# Side-chain swaps in a nanobody against a PapB/FocB family regulator

The target was a PapB/FocB family fimbrial expression transcriptional regulator from *Escherichia coli*.

Target sequence: MCKDDTKCCPKINSNELYPGGVDEKHFLLLVSIAPIYSVNVYKSLRAYFVEGRSRRYICDNYKINNGYLTVSINKINNLHRSLIRILRYYV

Starting nanobody, numbered sequentially along the chain: QVQLVESGGGLVQAGGSLRLSCAASGITFSYMFGAWYRQDPGKQRALVARINLFGFAMYDDSVKGRFTISRDNAKNTVHLQMNSLKPEDTAVYYCNAFDISTVSEYWGQGTQVTVSS

A model of the two together, with the target as the first chain:
Amino acid sequence: MCKDDTKCCPKINSNELYPGGVDEKHFLLLVSIAPIYSVNVYKSLRAYFVEGRSRRYICDNYKINNGYLTVSINKINNLHRSLIRILRYYV
Amino acid sequence: QVQLVESGGGLVQAGGSLRLSCAASGITFSYMFGAWYRQDPGKQRALVARINLFGFAMYDDSVKGRFTISRDNAKNTVHLQMNSLKPEDTAVYYCNAFDISTVSEYWGQGTQVTVSS
């Protein structure tokens, strides 16, 4: 899904998910299998991946420090990378 | 046609317990990311608890330790066990499901939970 651009957005085939580069349904699919135990962490990750908010904004507006936010972001990106490696065995 | 049917809401005194149930038809919860949301008057629905495919449960801080979300794949249901209820837990509770096989989201009609002092 592309906004205000005649060129379509890149497909999710890179090794890293960037801030604001994940649509809502994609994020929900990732969280459907990720070990996230706190609604606050979930909201922080959504703000980062879906809304494209800065780390500073997230730390200021949610009860999460930057170190823990980084760990949580890496958890999602590690899952993403694993899914990319597995995909060839299902297509 | 997918339907989510909630049950188990009602009136309870503070300190009491309720068990909310959400039964699905037209889909199976084994392929679903199940959740309970609440809605206070004049506010948007807020996520209370969510359980993923592997059974990882997340909770809002205000209910952690008091509420337990669970899934029964054999009965195709998701539950919210609500213990140590407080008046501030009063709200309409909605079952929500995200079906990963069709990438689709579904909502129940809501069930009222009222906790009296």

All structures and binding effects below came from computation rather than measurement.

## Trial 1: A57T/M58D

What A57T/M58D did to predicted binding was weaken it, so the starting design remained the baseline. In the binder's CDR2, A57 had grazed target I36 and Y37, while M58 lay against I36, Y37, S38, V39 and Y42. The variant could not be placed reliably. A short, charged aspartate plausibly suited this largely hydrophobic patch poorly.

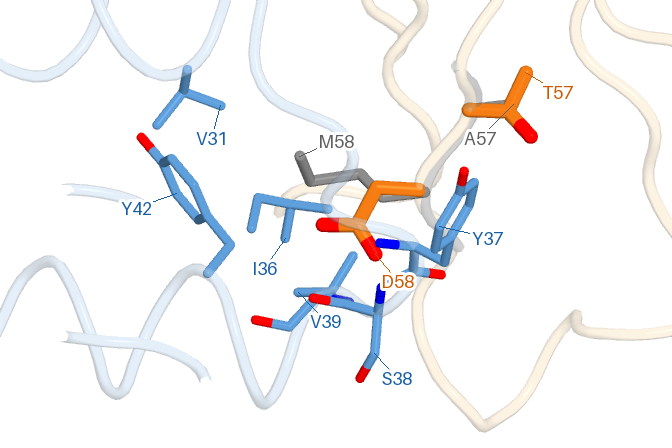
M58D and A57T, laid onto the baseline pose near target I36–V39 and Y42, with old side chains gray, new ones orange and target residues blue. In every panel, a dashed line is a polar contact in that particular model; only those that persist from model to model count as bonds in the text.

## Trial 2: F56R/I100V

Where F56R/I100V was made, predicted affinity slipped. Binder F56 in CDR2 had covered target A34, P35 and Y37, and I100 in CDR3 had met target L29. No dependable pose emerged, but charge at one nonpolar contact and a shorter side chain at the other could each have contributed.

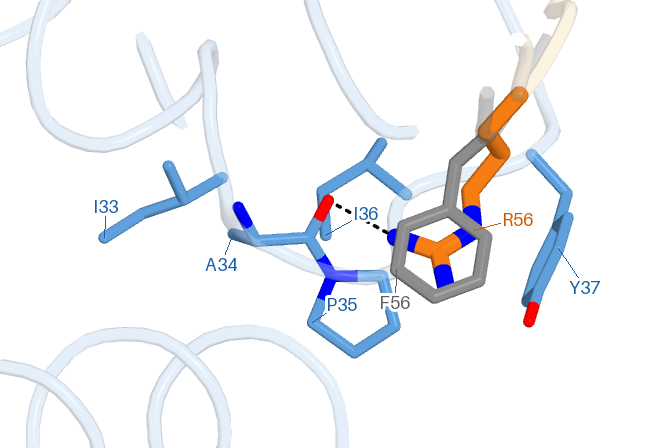
F56R beside target I33–Y37.

## Trial 3: F54I/F98L

Introducing F54I/F98L greatly raised predicted binding, and the variant became the baseline. Binder I54 kept the phenylalanine's contact with target I33, while L98 in CDR3 retained target L28 but released L29. Binder I100 reached L28, and the backbone hydrogen bond to target K25 passed from binder V103 to S101. Binder L47 and R50 lost their contacts with target Y42. The smaller side chains may have let CDR3 settle better against the target helix, though neither swap was tested alone.

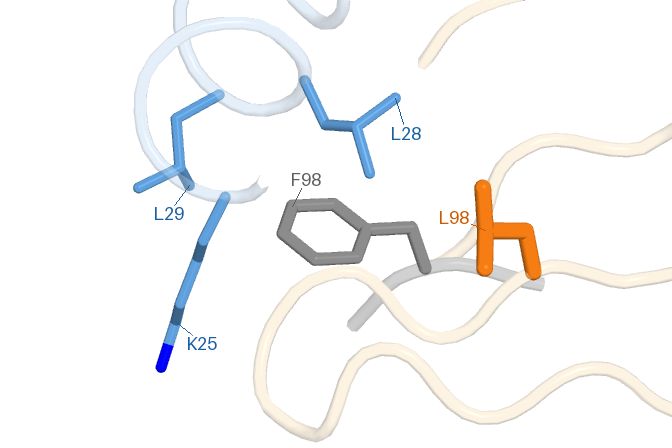
F98L beside target K25, L28 and L29.

## Trial 4: Y31D/F33L

With Y31D/F33L, the modelled binder held the target more firmly, and both swaps were carried forward. Binder position 31 in CDR1 made no lasting contact as either residue. Binder F33 had touched target L28, V31 and S32, whereas L33 touched only S32. The contacts did not explain the gain.

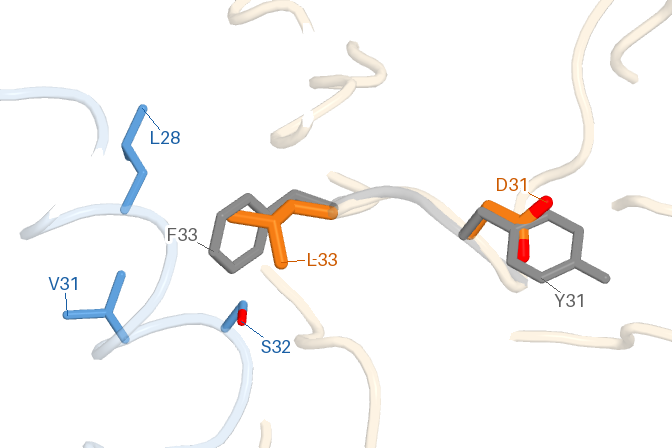
F33L and Y31D with target L28, V31 and S32.

## Trial 5: A57P/M58L

Variant A57P/M58L behaved in the prediction as a poorer binder than the baseline. Binder P57 rested against target Y37, and L58 kept the methionine's contacts except I36. Branched leucine may have lacked the reach of methionine, or proline may have strained the binder's strand.

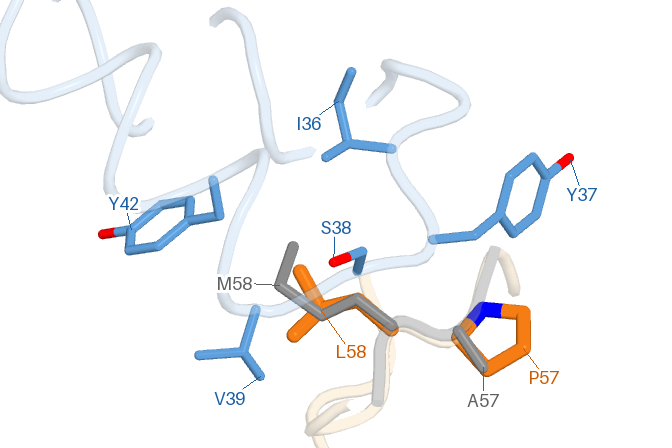
M58L and A57P beside target I36–V39 and Y42.

## Trial 6: L53K/S101W

After L53K/S101W, the binder was predicted to bind far more loosely. Binder K53 in CDR2 preserved both the backbone hydrogen bond and the packing with target S32. W101 lost the serine's backbone bond to target K25 and only brushed that residue, while binder I100 gained contact with S32. The bulky indole may have displaced CDR3, although the new charge at 53 could also have been costly.

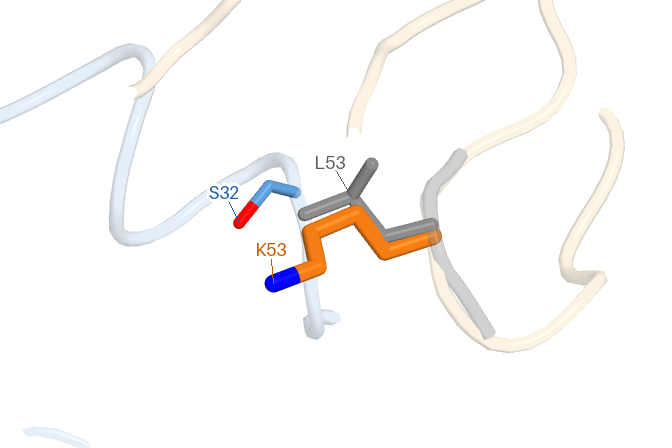
L53K beside target S32.

## Trial 7: L98F/S101R

What L98F/S101R did to computed binding was weaken it sharply. Binder L98 had rested on target L28 and S101 had bonded to K25, but the variant's position was too uncertain to assign contacts. Restoring phenylalanine may have undone part of the earlier gain, and arginine may have been repelled by the target lysine.

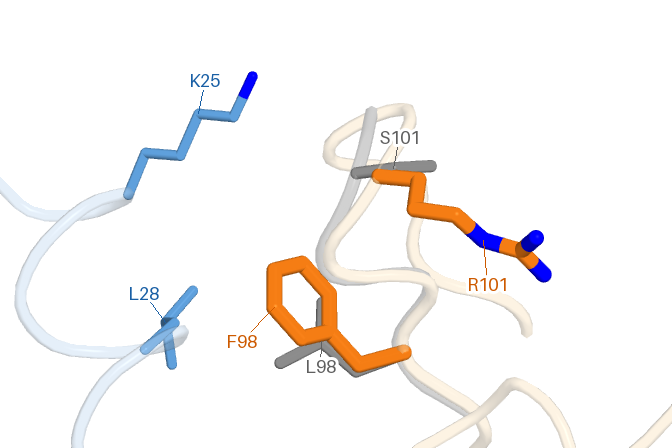
L98F and S101R, laid onto the baseline pose near target K25 and L28.

## Trial 8: R50Y/I100V

Where R50Y/I100V was made, predicted affinity fell steeply. In the baseline, binder R50 in CDR2 had regained its hydrogen bond to target Y42. Y50 instead lay against target V31 and bonded to its backbone. Binder V100 still touched target L29, but neighboring S101 lost its bond to K25. The new contacts apparently did not compensate for those lost.

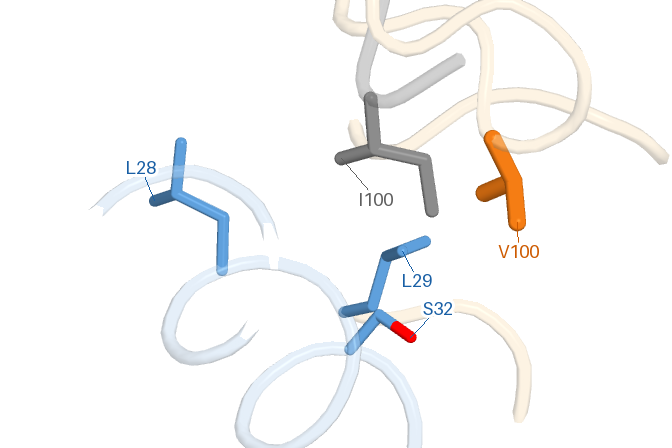
I100V beside target L28, L29 and S32.

## Trial 9: M32S/M58D

Introducing M32S/M58D greatly lowered predicted binding, and the model found no convincing placement. Binder M32 in CDR1 had made no persistent target contact, whereas M58 had spanned target I36–V39 and Y42. The recurrence of M58D in a weaker variant pointed toward the aspartate, though M32 might have supported the shape of its own loop.

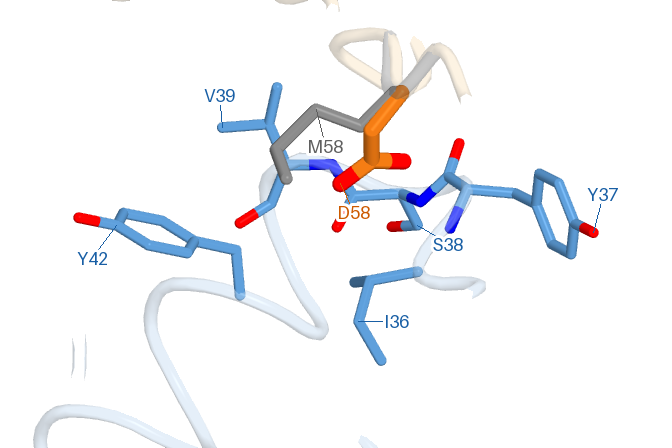
M58D, laid onto the baseline pose near target I36–V39 and Y42.

## Trial 10: L33I/Y59L

With L33I/Y59L, the modelled binder held the target much less firmly. Binder I33 still met target S32, and L59 in CDR2 kept the tyrosine's backbone hydrogen bonds to target Y37 and V39. Binder D61 added a hydrogen bond to target S38. These contacts left the large loss unexplained.

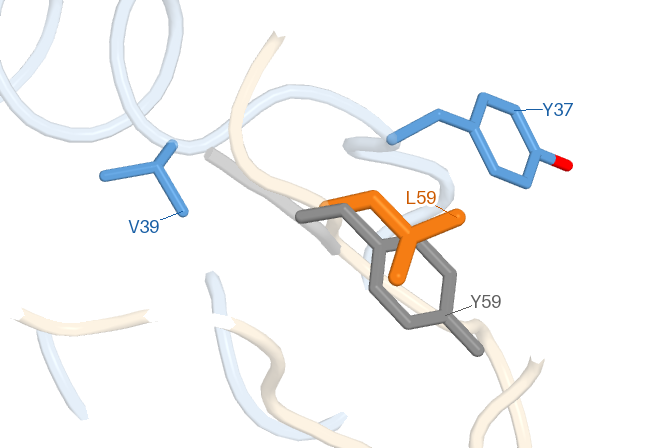
Y59L beside target Y37 and V39.

## Trial 11: L53V/I54V

Variant L53V/I54V behaved in the prediction as roughly equivalent to the baseline and was not carried forward. Binder V53 retained the backbone bond and packing with target S32, V54 stayed against target I33, and I100 gained contact with S32. Smaller aliphatic side chains therefore seemed sufficient at these CDR2 positions.

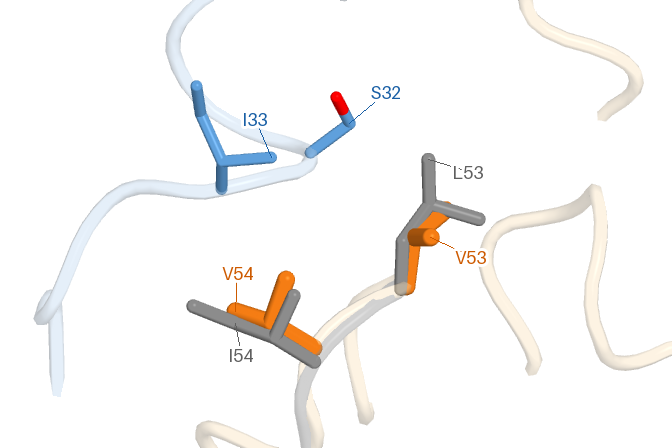
L53V and I54V beside target S32 and I33.

## Trial 12: F56S/I100L

After F56S/I100L, the binder was expected to bind more loosely. Binder S56 only skimmed target A34 and P35 and lost Y37. L100 extended its contacts from target L29 to L28 and S32 as well. Losing the aromatic ring over the target loop probably outweighed any benefit from this broader contact.

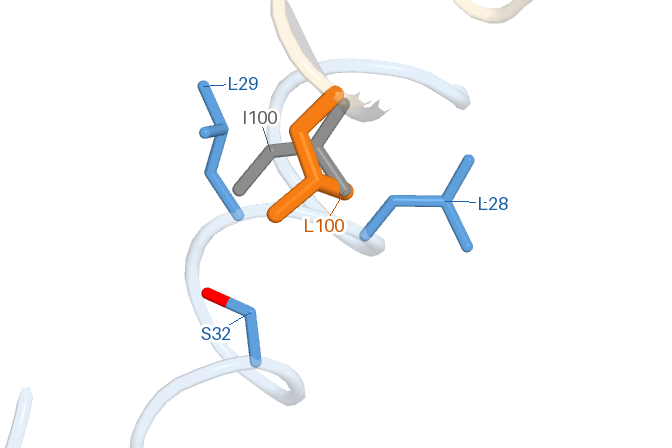
I100L beside target L28, L29 and S32.

## Trial 13: L53Q/Y59D

What L53Q/Y59D did to predicted binding was weaken it severely, leaving no trustworthy pose. Binder L53 had bonded backbone to backbone with target S32, as Y59 had with target Y37 and V39. Such bonds need no particular side chain, but the polar replacements may have disturbed the packing that positioned them.

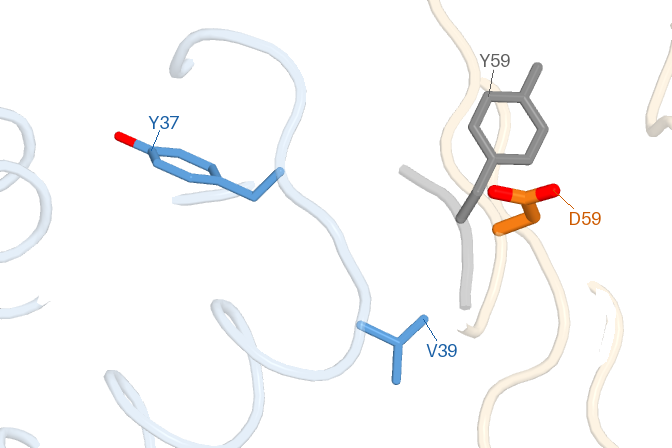
Y59D beside target Y37 and V39.

## Trial 14: F56I/Y59P

Where F56I/Y59P was made, computed affinity dropped sharply. Binder I56 kept target P35 and Y37 but lost A34. P59 retained the backbone bond to target V39 and lost the one to Y37, consistent with proline having no amide hydrogen to donate. Binder M58 also parted from V39, suggesting that the pairing with the target loop had loosened.

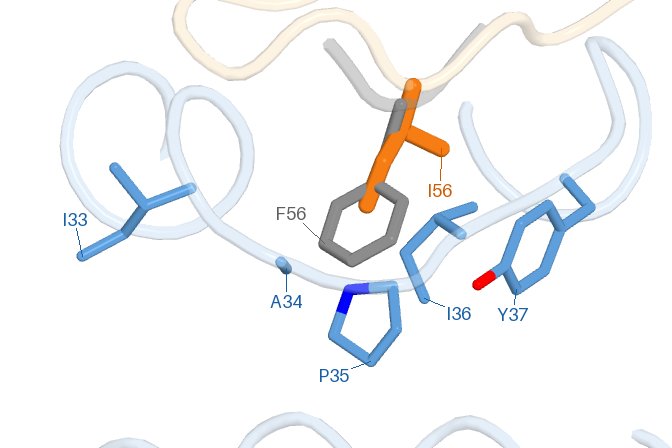
F56I beside target I33–Y37.

## Trial 15: R50K/S101A

Introducing R50K/S101A lowered predicted binding. Binder K50 lay against target Y42 without the arginine's hydrogen bond, and framework residue L47 also came into contact with Y42. Binder A101 preserved the backbone bond to target K25. The loss of the guanidinium group was thus the more visible explanation, although the serine hydroxyl might also have mattered.

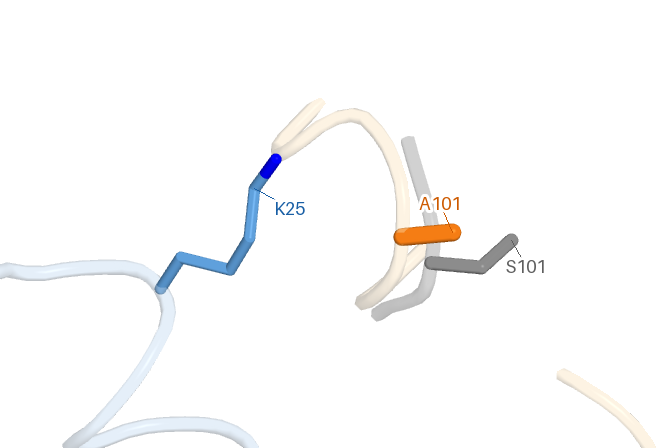
S101A beside target K25.

## Trial 16: L33F/N52G

With L33F/N52G, the modelled binder held the target less firmly. Binder F33 recovered target L28 and V31 alongside S32, and F56 gained target I33. However, binder N52 in CDR2 had hydrogen-bonded to the backbone of target V31, S32 and A34, whereas G52 merely grazed S32. The added packing apparently could not replace that polar network.

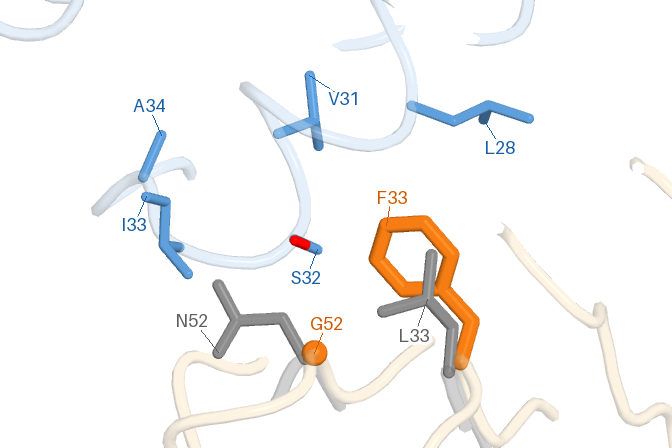
N52G and L33F beside target L28 and V31–A34.

## Trial 17: R50T/L53G

Variant R50T/L53G behaved in the prediction as a severely compromised binder, with no reliable placement. Threonine was probably too short to reproduce the bond from binder R50 to target Y42. Glycine removed the side chain that binder L53 had set against target S32 and may have made CDR2 too flexible.

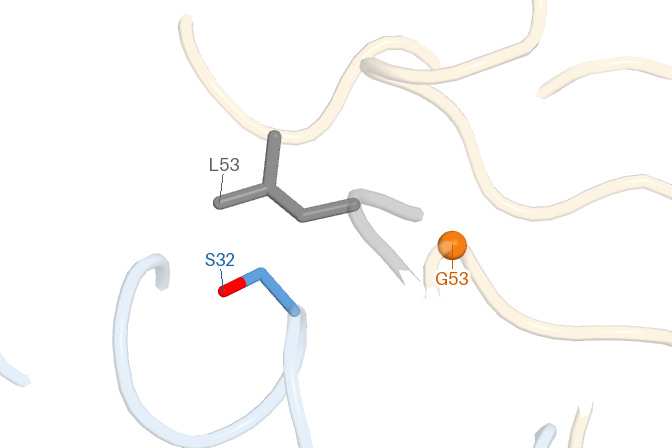
L53G beside target S32.

## The overall best design

The best design was the baseline from trial 4, carrying Y31D/F33L/F54I/F98L. It was predicted to bind far better than the starting nanobody, with moderate confidence in the modelled interface.

Final sequence: QVQLVESGGGLVQAGGSLRLSCAASGITFSDMLGAWYRQDPGKQRALVARINLIGFAMYDDSVKGRFTISRDNAKNTVHLQMNSLKPEDTAVYYCNALDISTVSEYWGQGTQVTVSS

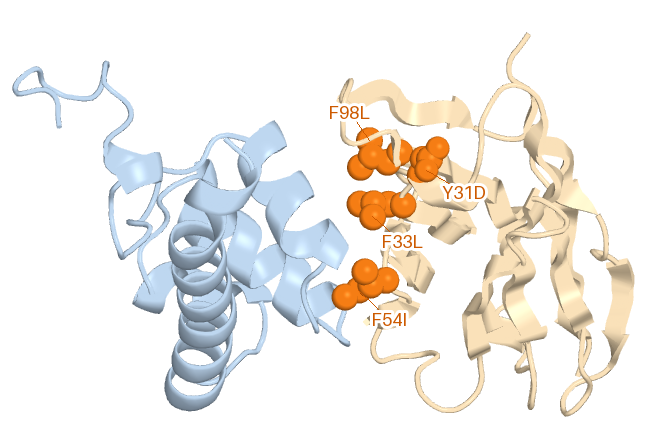
The final complex, with the target pale blue, the binder pale orange and side chains that differ from the start as orange spheres.

## What the predictions favored against this target

Because swaps came in pairs, preferences at single positions remained inferences. CDR2 carried most of the interface, where the predictions favored arginine at binder position 50 to reach target Y42 and asparagine at 52 to bond to the target backbone at V31, S32 and A34. Aliphatic residues suited binder 53 and 54, against target S32 and I33, and valine was tolerated at both. Along the target loop and the start of the next helix, they favored phenylalanine at binder 56, flexible methionine at 58 and tyrosine at 59, whose backbone paired with target Y37 and V39.

Against the target's K25–S32 helix, the predictions favored leucine over phenylalanine at binder 33 and 98, isoleucine at 100 against target L29, and small serine at 101 beside K25. Binder V103 and L47 added nonpolar contacts with target K25 and V39, respectively, but were never varied.

The predictions disfavored variants with charge at binder 53, 56, 58 or 59, proline at 57 or 59, glycine at 52 or 53, or a bulky residue at 101. Additional contacts alone did not signal better predicted binding.